An arginine and an aspartate, oppositely charged and both carried on loops, mark the binding site on this bacterial restriction alleviation protein of the Lar family. Around them lie cysteine-bearing loops and strands that offer a methionine and a tyrosine. The binder is an antibody Fv, numbered sequentially along each chain. All structures here are predicted, and effects on binding are read from their computed interface scores, not measured.

Target sequence: MMRDLTGKAKPCPMCGSERVYLEEPTYEGIFDVKIRCADCGLMGFKSFMRGAKNPVEKTIDYWNERKYKG

Starting design: VH: EVQLVESGGGLVQPGGSLRLSCAASGFTFSTIMMTWVRQAPGKGLEWVSYIFLFTGSIYYADSVKGRFTISRDNSKNTLYLQMNSLRAEDTAVYYCARKSRRRGEPLRYVWGQGTLVTVSS VL: DIQMTQSPSSLSASVGDRVTITCQASQDIIFNLNWYQQKPGKAPKLLIYDINKLQTGVPSRFSGSGSGTDFTFTISSLQPEDIATYYCQQDWPDSMTFGQGTKVEIK

The two are predicted to dock like this:
């Protein structure tokens, strides 16, 4: 499932696009939560075990810590 | 201002080859993608090939795969389309286009004027 | 590939009429939907990007709306200079396709 993260996550650190979105897994077993830039396709992700707390927020935090190119 | 100019179109026989060029001029900023789009006479727009400049990933439409090759020369700021084994259905105006975005500014697509390729006996 | 189904293929309307064109994507493209105007012999011109954002210099009578897979382009009051073919275009990462186009004519 894909969700718009415009205004919720920082712009893409590579191209500066505000158009970033979340790719949600099925949250089973070992799973990845992915954020992707809708313009340049840059992808960031974190892996979790089923039952992990706040996997989406943690992945947004990871995305937001990345440096912009500017 | 950024401008794109295509060249290399012309009349060619079936089975022949042509190389199209797309020269960029003016200041360039964060380029995300460059693409070739064609339009057969009286028909709609059809993408042909594109290259993502950040990753270097290259894609082709099924109708041209194995016959066309996209490439670029960064020193000349030029995009190319090598077209081999040309067919009548490749007859079209070929446009190049460039997708870019500066931080805090609108998405931008810049298009060239197009170059005509005619494949006919 | 992501298919874009655009309708109608052509329409005829009077000056001042509201014109509506629709576009449907074969998968969720979130906000990667643009609208172009093309006049004969000219390159396509970007009017609307990211579903509903007007490109610089585009008159406010042009608008876009929609989400997910279903998108709409509207000319609130058709003008003579709006005679053209209009295309929706998706630019999902690593992808680019166009709708079939809608030819707009004045009655």

At the outset, light-chain Asp50 forms a salt bridge with target Arg19, while heavy-chain Lys99 and Arg101 pair with target Asp39. Light-chain Ile30, Phe31 and Trp92 cover target Met2, Asp4, Arg19, Tyr21 and Ala38 between them. Heavy-chain Ile32 and Phe54 meet the cysteine-bearing loops.

## Candidate 1: CDR-H3 and CDR-L1

Heavy-chain Arg101Asn + light-chain Phe31Leu scores about level with the starting design, which is retained. Arg101 lies against target Ser17 and pairs with Asp39, and Phe31 touches target Asp4, Arg19 and Ala38. The mutations remove a charge and an aromatic ring, but the candidate cannot be placed reliably on the target, so the tie says little about either position.

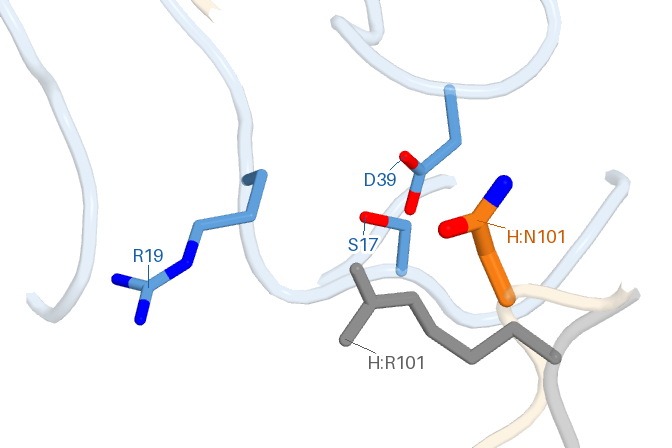
Heavy-chain Arg101Asn is laid onto the earlier pose near target Ser17, Arg19 and Asp39, with the old side chain gray, the new one orange and target residues blue. In every panel, a dashed line is a polar contact in that particular model; the text counts only contacts that most of the models share.

## Candidate 2: Two aromatic residues

Light-chain Phe31Trp + Trp92Phe is predicted to boost binding greatly and becomes the best design so far. Trp31 keeps the old contacts with target Asp4, Arg19 and Ala38, and its larger ring system also reaches Val20 and Tyr21. In CDR-L3, Phe92 still covers target Met2 and Tyr21. An unfavorable approach of light-chain Asp91 to target Asp39 also disappears. The wider reach of Trp31 is a plausible cause, although this pair alone cannot apportion the credit.

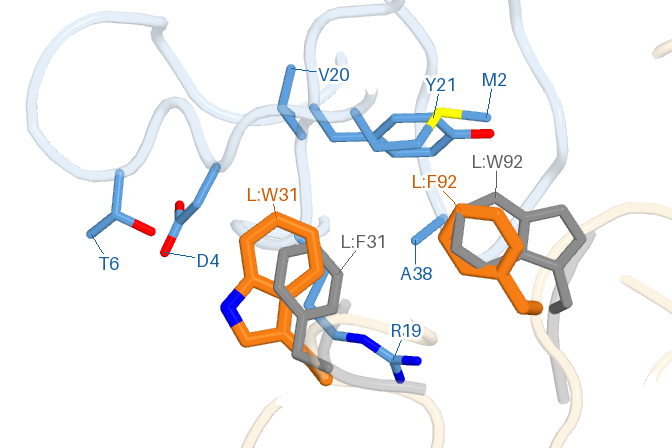
Light-chain Phe31Trp + Trp92Phe is shown with target Met2, Asp4, Arg19, Val20, Tyr21 and Ala38.

## Candidate 3: CDR-H2 and CDR-L1

Heavy-chain Phe54Tyr + light-chain Ile30Trp is inferior by the score and is set aside. Phe54 touches target Met14 and Cys15, whereas tyrosine keeps only Met14. Trp30 trades target Tyr21 for Met2, Arg3 and Asp4, and its neighbor Trp31 loses target Val20 and Tyr21. Two adjacent tryptophans may be too bulky to sit well together, though the heavy-chain mutation could also contribute.

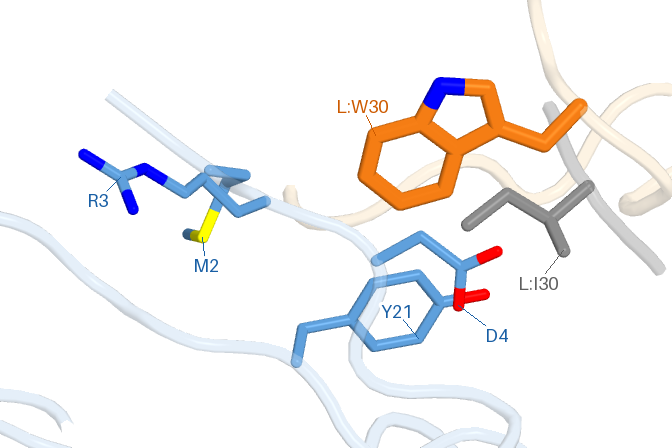
Light-chain Ile30Trp is shown with target Met2, Arg3, Asp4 and Tyr21, the old binder laid onto the new pose.

## Candidate 4: Heavy-chain position 107

Heavy-chain Leu107Asn is predicted to weaken binding and is not kept. Neither side chain makes lasting contact with the target, and the small changes elsewhere do not explain the result. Leucine may help support CDR-H3 in a way that polar asparagine cannot.

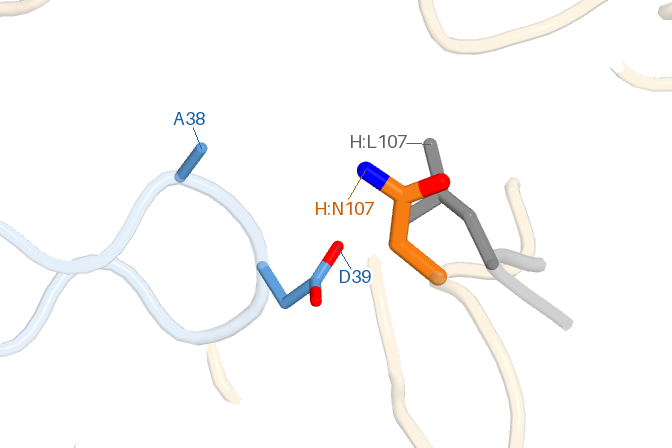
Heavy-chain Leu107Asn is shown with target Ala38 and Asp39, the old binder laid onto the new pose.

## Candidate 5: CDR-H2 and CDR-L2

Heavy-chain Phe52His + light-chain Asp50Glu brings a predicted loss, so both are dropped. Phe52 rests against target Cys40 and Gly41, while the smaller, more polar histidine only grazes Cys40. Glu50 preserves the salt bridge with target Arg19, but its extra methylene group accompanies a close approach to the negative charge of target Asp39. Either poorer packing or repulsion could be responsible.

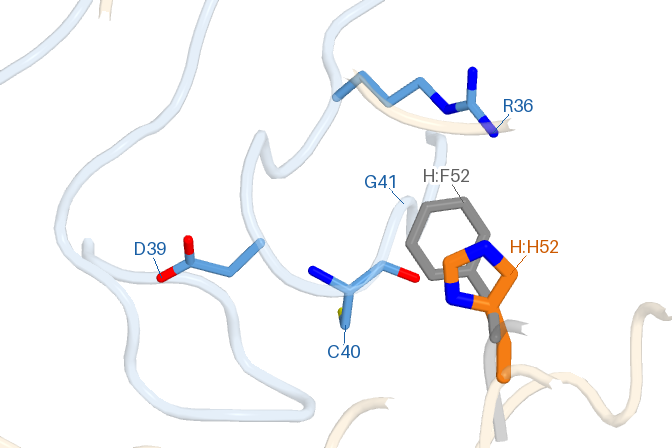
Heavy-chain Phe52His is shown with target Arg36, Asp39, Cys40 and Gly41.

## Candidate 6: Heavy-chain position 32

Heavy-chain Ile32Leu is superior by the score and joins the best design so far. Both isomers touch target Asp39 and Cys40, but leucine branches farther from the backbone and may fit this loop more comfortably. Contacts also appear elsewhere, between heavy-chain Thr55 and target Leu42 and between light-chain Ile30 and target Asp4, suggesting a small adjustment across the interface.

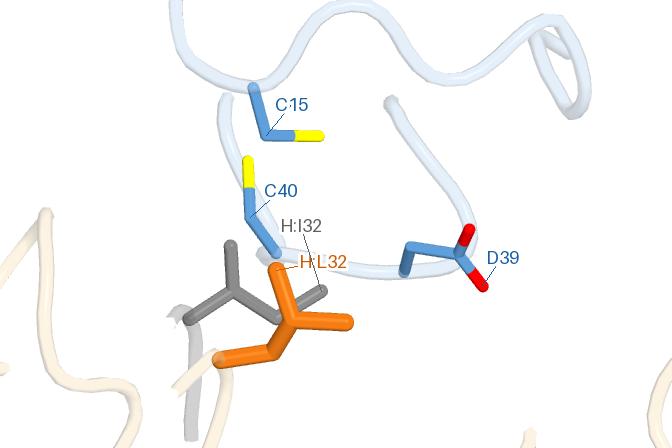
Heavy-chain Ile32Leu is shown with target Cys15, Asp39 and Cys40.

## Candidate 7: CDR-H2, CDR-H3 and CDR-L3

Heavy-chain Phe54Gly + Thr55Ser + Arg103His + light-chain Phe92Val is predicted to diminish binding sharply and is discarded. Beforehand, Phe54 covers target Met14, Cys15 and Cys40, Thr55 meets Leu42, Arg103 meets Gly16, and Phe92 covers Met2 and Tyr21. Every replacement is smaller, and no dependable binding arrangement emerges. Removing so much contact surface at once is a likely explanation.

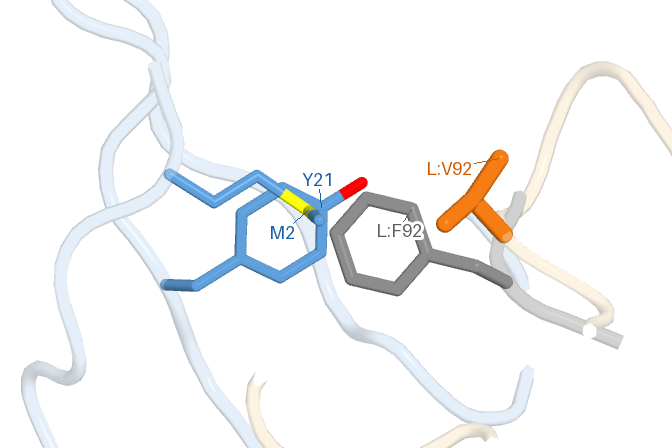
Light-chain Phe92Val is shown with target Met2 and Tyr21.

## Candidate 8: Light-chain position 31

Light-chain Trp31Phe alone causes a large predicted loss, and tryptophan stays. Phenylalanine still touches target Asp4, Arg19 and Ala38 but no longer reaches Val20 or Tyr21. This reversion isolates one half of candidate 2 and shows that Trp31 matters in its own right, probably because its two fused rings span a patch too broad for one.

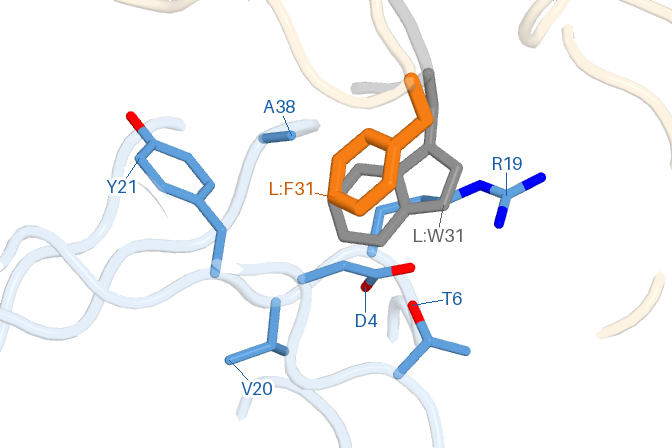
Light-chain Trp31Phe is shown with target Asp4, Thr6, Arg19, Val20, Tyr21 and Ala38.

## Candidate 9: Both chains together

Heavy-chain Leu32Ile + Arg108Tyr + light-chain Trp31Phe + Phe92Trp is far inferior by the score and is rejected. Three mutations restore starting residues, while the fourth alters an arginine with no regular target partner. The complex is too uncertain for new contacts to be read. The result agrees with the separate evidence for Leu32 and Trp31, but settles nothing about positions 92 and 108.

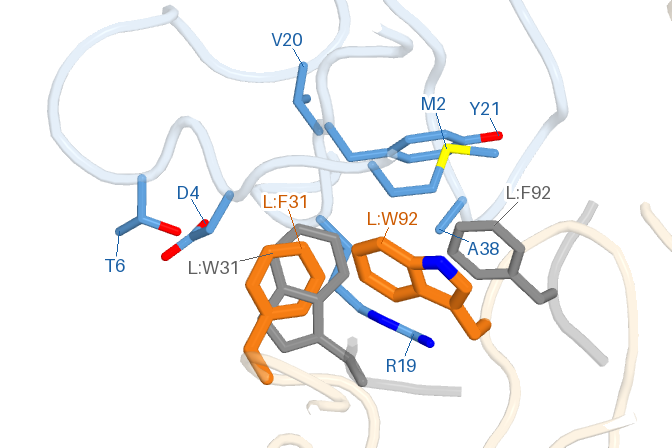
Light-chain Trp31Phe + Phe92Trp is shown with target Met2, Asp4, Arg19, Val20, Tyr21 and Ala38.

## Candidate 10: CDR-H2 and light-chain position 28

Heavy-chain Leu53Ile + Phe54Leu + Tyr59Ile + light-chain Asp28Asn yields a predicted gain, and all four enter the best design so far. Position 53 stays clear of the target, Leu54 keeps target Met14 and Cys15 while giving up Cys40, and Ile59 loses a marginal contact with target Arg36.

On the light chain, Asp28 only brushes target Met2, whereas Asn28, whose amide can donate as well as accept, hydrogen-bonds to its backbone. Light-chain Ile29 now touches Met2 too, light-chain Asn32 gains a hydrogen bond to target Arg19, and light-chain Lys53 no longer crowds that arginine's charge. These light-chain contacts offer an attractive explanation, but no mutation is isolated.

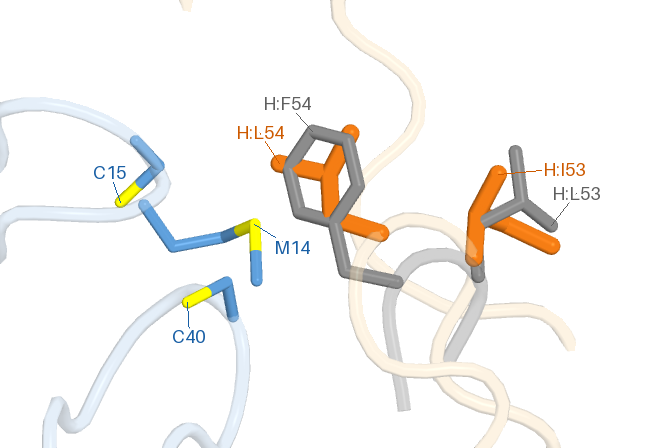
Heavy-chain Phe54Leu + Leu53Ile is shown with target Met14, Cys15 and Cys40.

## Candidate 11: CDR-H1, CDR-H3 and CDR-L3

Heavy-chain Leu32Asp + Arg101Tyr + light-chain Pro93Ile + Asp94Val is predicted to weaken binding severely and is not adopted. Asp32 loses leucine's contacts with target Asp39 and Cys40. Two salt bridges vanish, from Arg101 to target Asp39 and from Asp94 to target Arg36, and position 93 leaves target Tyr21 and Arg36. The antibody settles differently, with Ile93 and Val94 making backbone hydrogen bonds to target Ala38 and Asp39. These bonds, and a new salt bridge from heavy-chain Lys99 to Asp39, apparently fail to compensate.

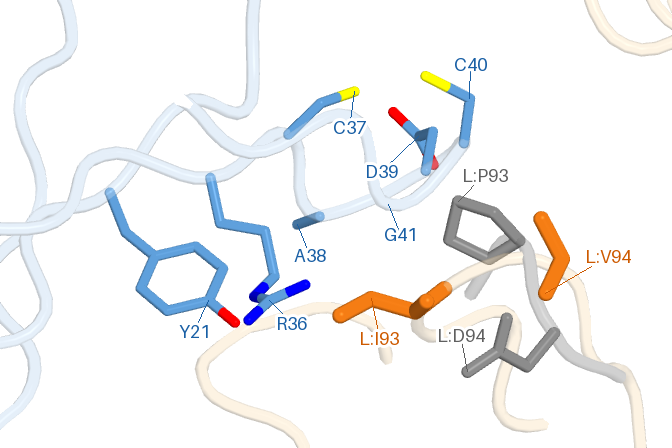
Light-chain Pro93Ile + Asp94Val is shown with target Tyr21 and Arg36 through Gly41, the old binder laid onto the new pose.

## Candidate 12: CDR-H2, CDR-L1 and CDR-L3

With heavy-chain Thr55Tyr + light-chain Asn28Phe + Trp31Val + Asp94His, the predicted loss is large, and none is kept. The modelled placement is unreliable, leaving only the old contacts as a guide. Phenylalanine cannot make Asn28's side-chain hydrogen bond, histidine lacks the negative charge that pairs with target Arg36, and tyrosine adds bulk beside target Leu42. Valine is also much smaller than Trp31, where even phenylalanine falls short.

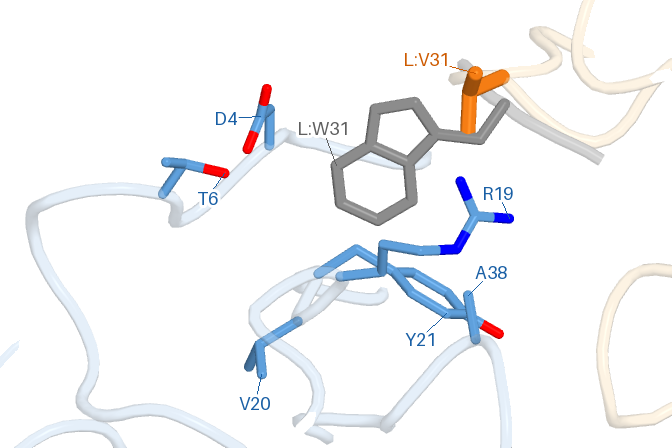
Light-chain Trp31Val is laid onto the earlier pose with target Asp4, Arg19, Val20, Tyr21 and Ala38.

## Candidate 13: Light-chain position 52

Light-chain Asn52Ser leaves predicted binding essentially unchanged, and asparagine remains. Neither small polar residue engages the target from this CDR-L2 position, which fits the neutral result.

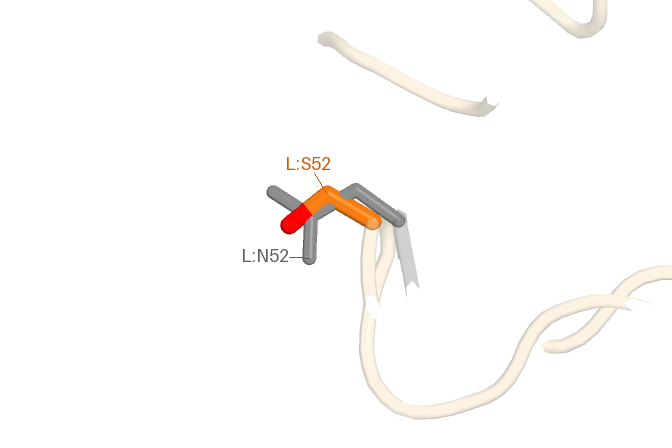
Light-chain Asn52Ser is shown, with no target residue near enough to draw.

## Candidate 14: CDR-H3 and CDR-L3

The score ranks heavy-chain Lys99Arg + Arg101Met + light-chain Pro93Phe + Asp94Gly as far inferior, and the set is dropped. Arg99 takes over the salt bridge to target Asp39 from position 101, along with its closeness to the positive charge of target Arg19. Gly94 cannot pair with target Arg36, and Phe93 loses target Tyr21. As in candidate 11, the antibody moves and CDR-L3 bonds to the backbone of target Ala38 and Asp39, while heavy-chain Leu32 loses its contacts. Pro93 and Asp94 may help fix the favored orientation, although both candidates also replace Arg101.

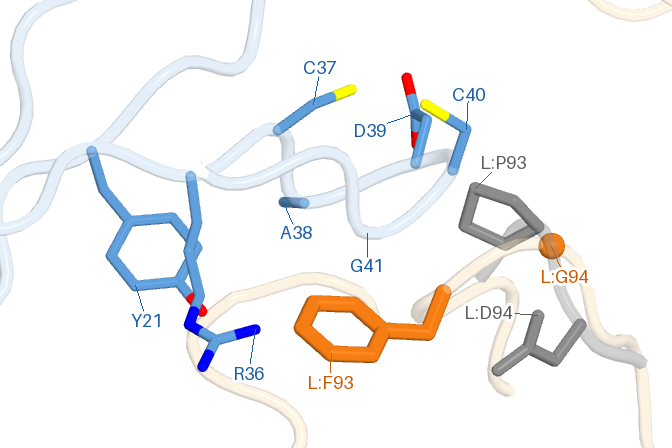
Light-chain Pro93Phe + Asp94Gly is shown with target Tyr21 and Arg36 through Gly41, the old binder laid onto the new pose.

## Candidate 15: Four contact positions

Heavy-chain Leu32Asp + Thr55Leu + light-chain Ile29Leu + Phe92Met is predicted to diminish binding substantially and is not carried forward. Leu55 adds target Met14 to its Leu42 contact, and Met92 retains target Met2 and Tyr21. However, Leu29 loses Met2, and Asp32 again leaves target Asp39 and Cys40. A carboxylate seems poorly suited to a position facing another aspartate, though it is never tested alone.

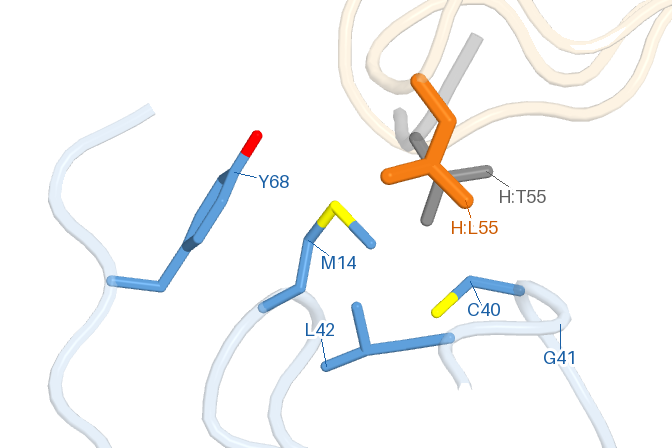
Heavy-chain Thr55Leu is shown with target Met14, Cys40, Gly41, Leu42 and Tyr68.

## Candidate 16: Heavy-chain position 57

Heavy-chain Ser57Asp makes no appreciable difference by the score, so serine is retained. Serine stands apart from the target, and aspartate just reaches target Gly41. A charge at the rim with no partner seems to add little.

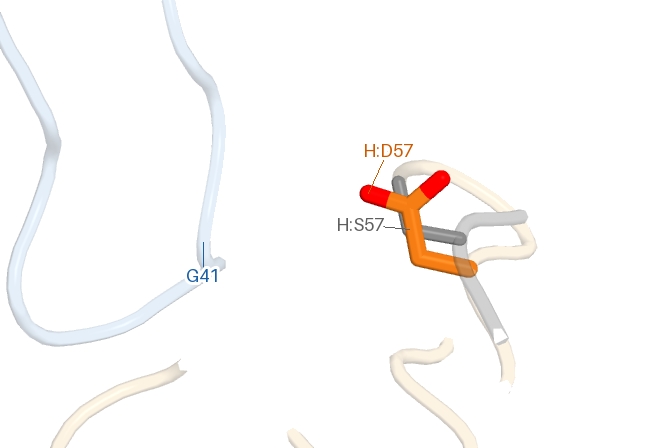
Heavy-chain Ser57Asp is shown with target Gly41.

## Candidate 17: Light-chain positions 28 and 30

Light-chain Asn28Thr + Ile30Tyr produces a large predicted loss, leaving the best design so far unchanged. The shorter Thr28 lacks the hydrogen bond to the backbone of target Met2. Tyr30 keeps target Asp4 but exchanges Met2 and Tyr21 for Arg3, and light-chain Ile29 also loses Met2. CDR-L1 thus releases that methionine at three positions. As in candidate 3, an aromatic residue at position 30 leaves Tyr21, suggesting that isoleucine fits better.

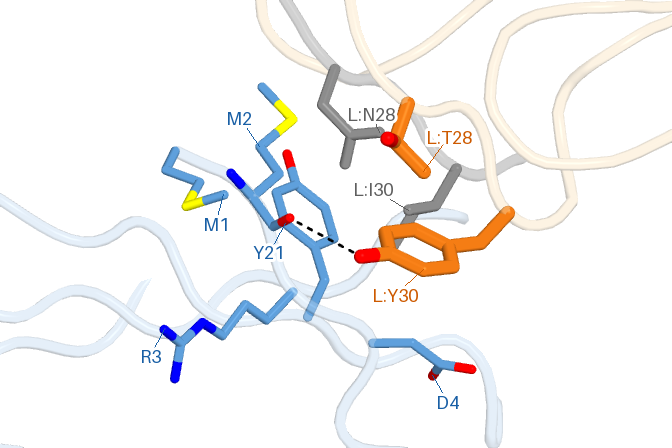
Light-chain Ile30Tyr + Asn28Thr is shown with target Met1, Met2, Arg3, Asp4 and Tyr21.

## The resulting design

Candidate 10 is the best overall, combining heavy-chain Ile32Leu + Leu53Ile + Phe54Leu + Tyr59Ile with light-chain Asp28Asn + Phe31Trp + Trp92Phe. It is far superior to the starting design by the score, although its interface is predicted with only moderate confidence.

Final design: VH: EVQLVESGGGLVQPGGSLRLSCAASGFTFSTLMMTWVRQAPGKGLEWVSYIFILTGSIIYADSVKGRFTISRDNSKNTLYLQMNSLRAEDTAVYYCARKSRRRGEPLRYVWGQGTLVTVSS VL: DIQMTQSPSSLSASVGDRVTITCQASQNIIWNLNWYQQKPGKAPKLLIYDINKLQTGVPSRFSGSGSGTDFTFTISSLQPEDIATYYCQQDFPDSMTFGQGTKVEIK

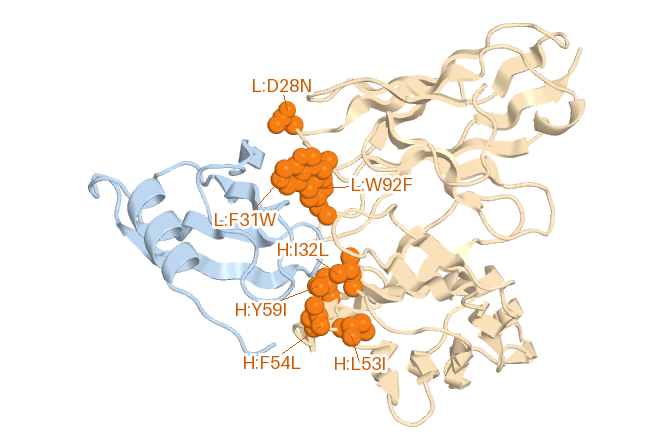
The final complex is shown with the target pale blue, the binder pale orange and side chains that differ from the start as orange spheres.

## What the predictions favor

The clearest preferences, each tested by a single mutation at the interface, are tryptophan at light-chain 31, spanning target Asp4, Arg19, Val20, Tyr21 and Ala38, and leucine at heavy-chain 32, against target Asp39 and Cys40. Heavy-chain Leu107 is also preferred to asparagine despite lying outside the contact surface.

The remaining preferences rest on combined mutations and modelled contacts. Target Met2 and Tyr21 suit the nonpolar light-chain Ile29, Ile30, Phe92 and Pro93, with Asn28 bonding to the Met2 backbone. The cysteine-bearing loops suit the hydrophobic heavy-chain Phe52 and Leu54. Light-chain Asn32 hydrogen-bonds to target Arg19 and the Ala38 backbone. Salt bridges join light-chain Asp50 and Asp94 to target Arg19 and Arg36, and heavy-chain Arg101 and Arg103 to target Asp39 and Glu18.

The predictions disfavor candidates that shrink light-chain 31, put a large aromatic residue at light-chain 30, bring an acidic side chain toward target Asp39, or replace light-chain Pro93 and Asp94 together with heavy-chain Arg101.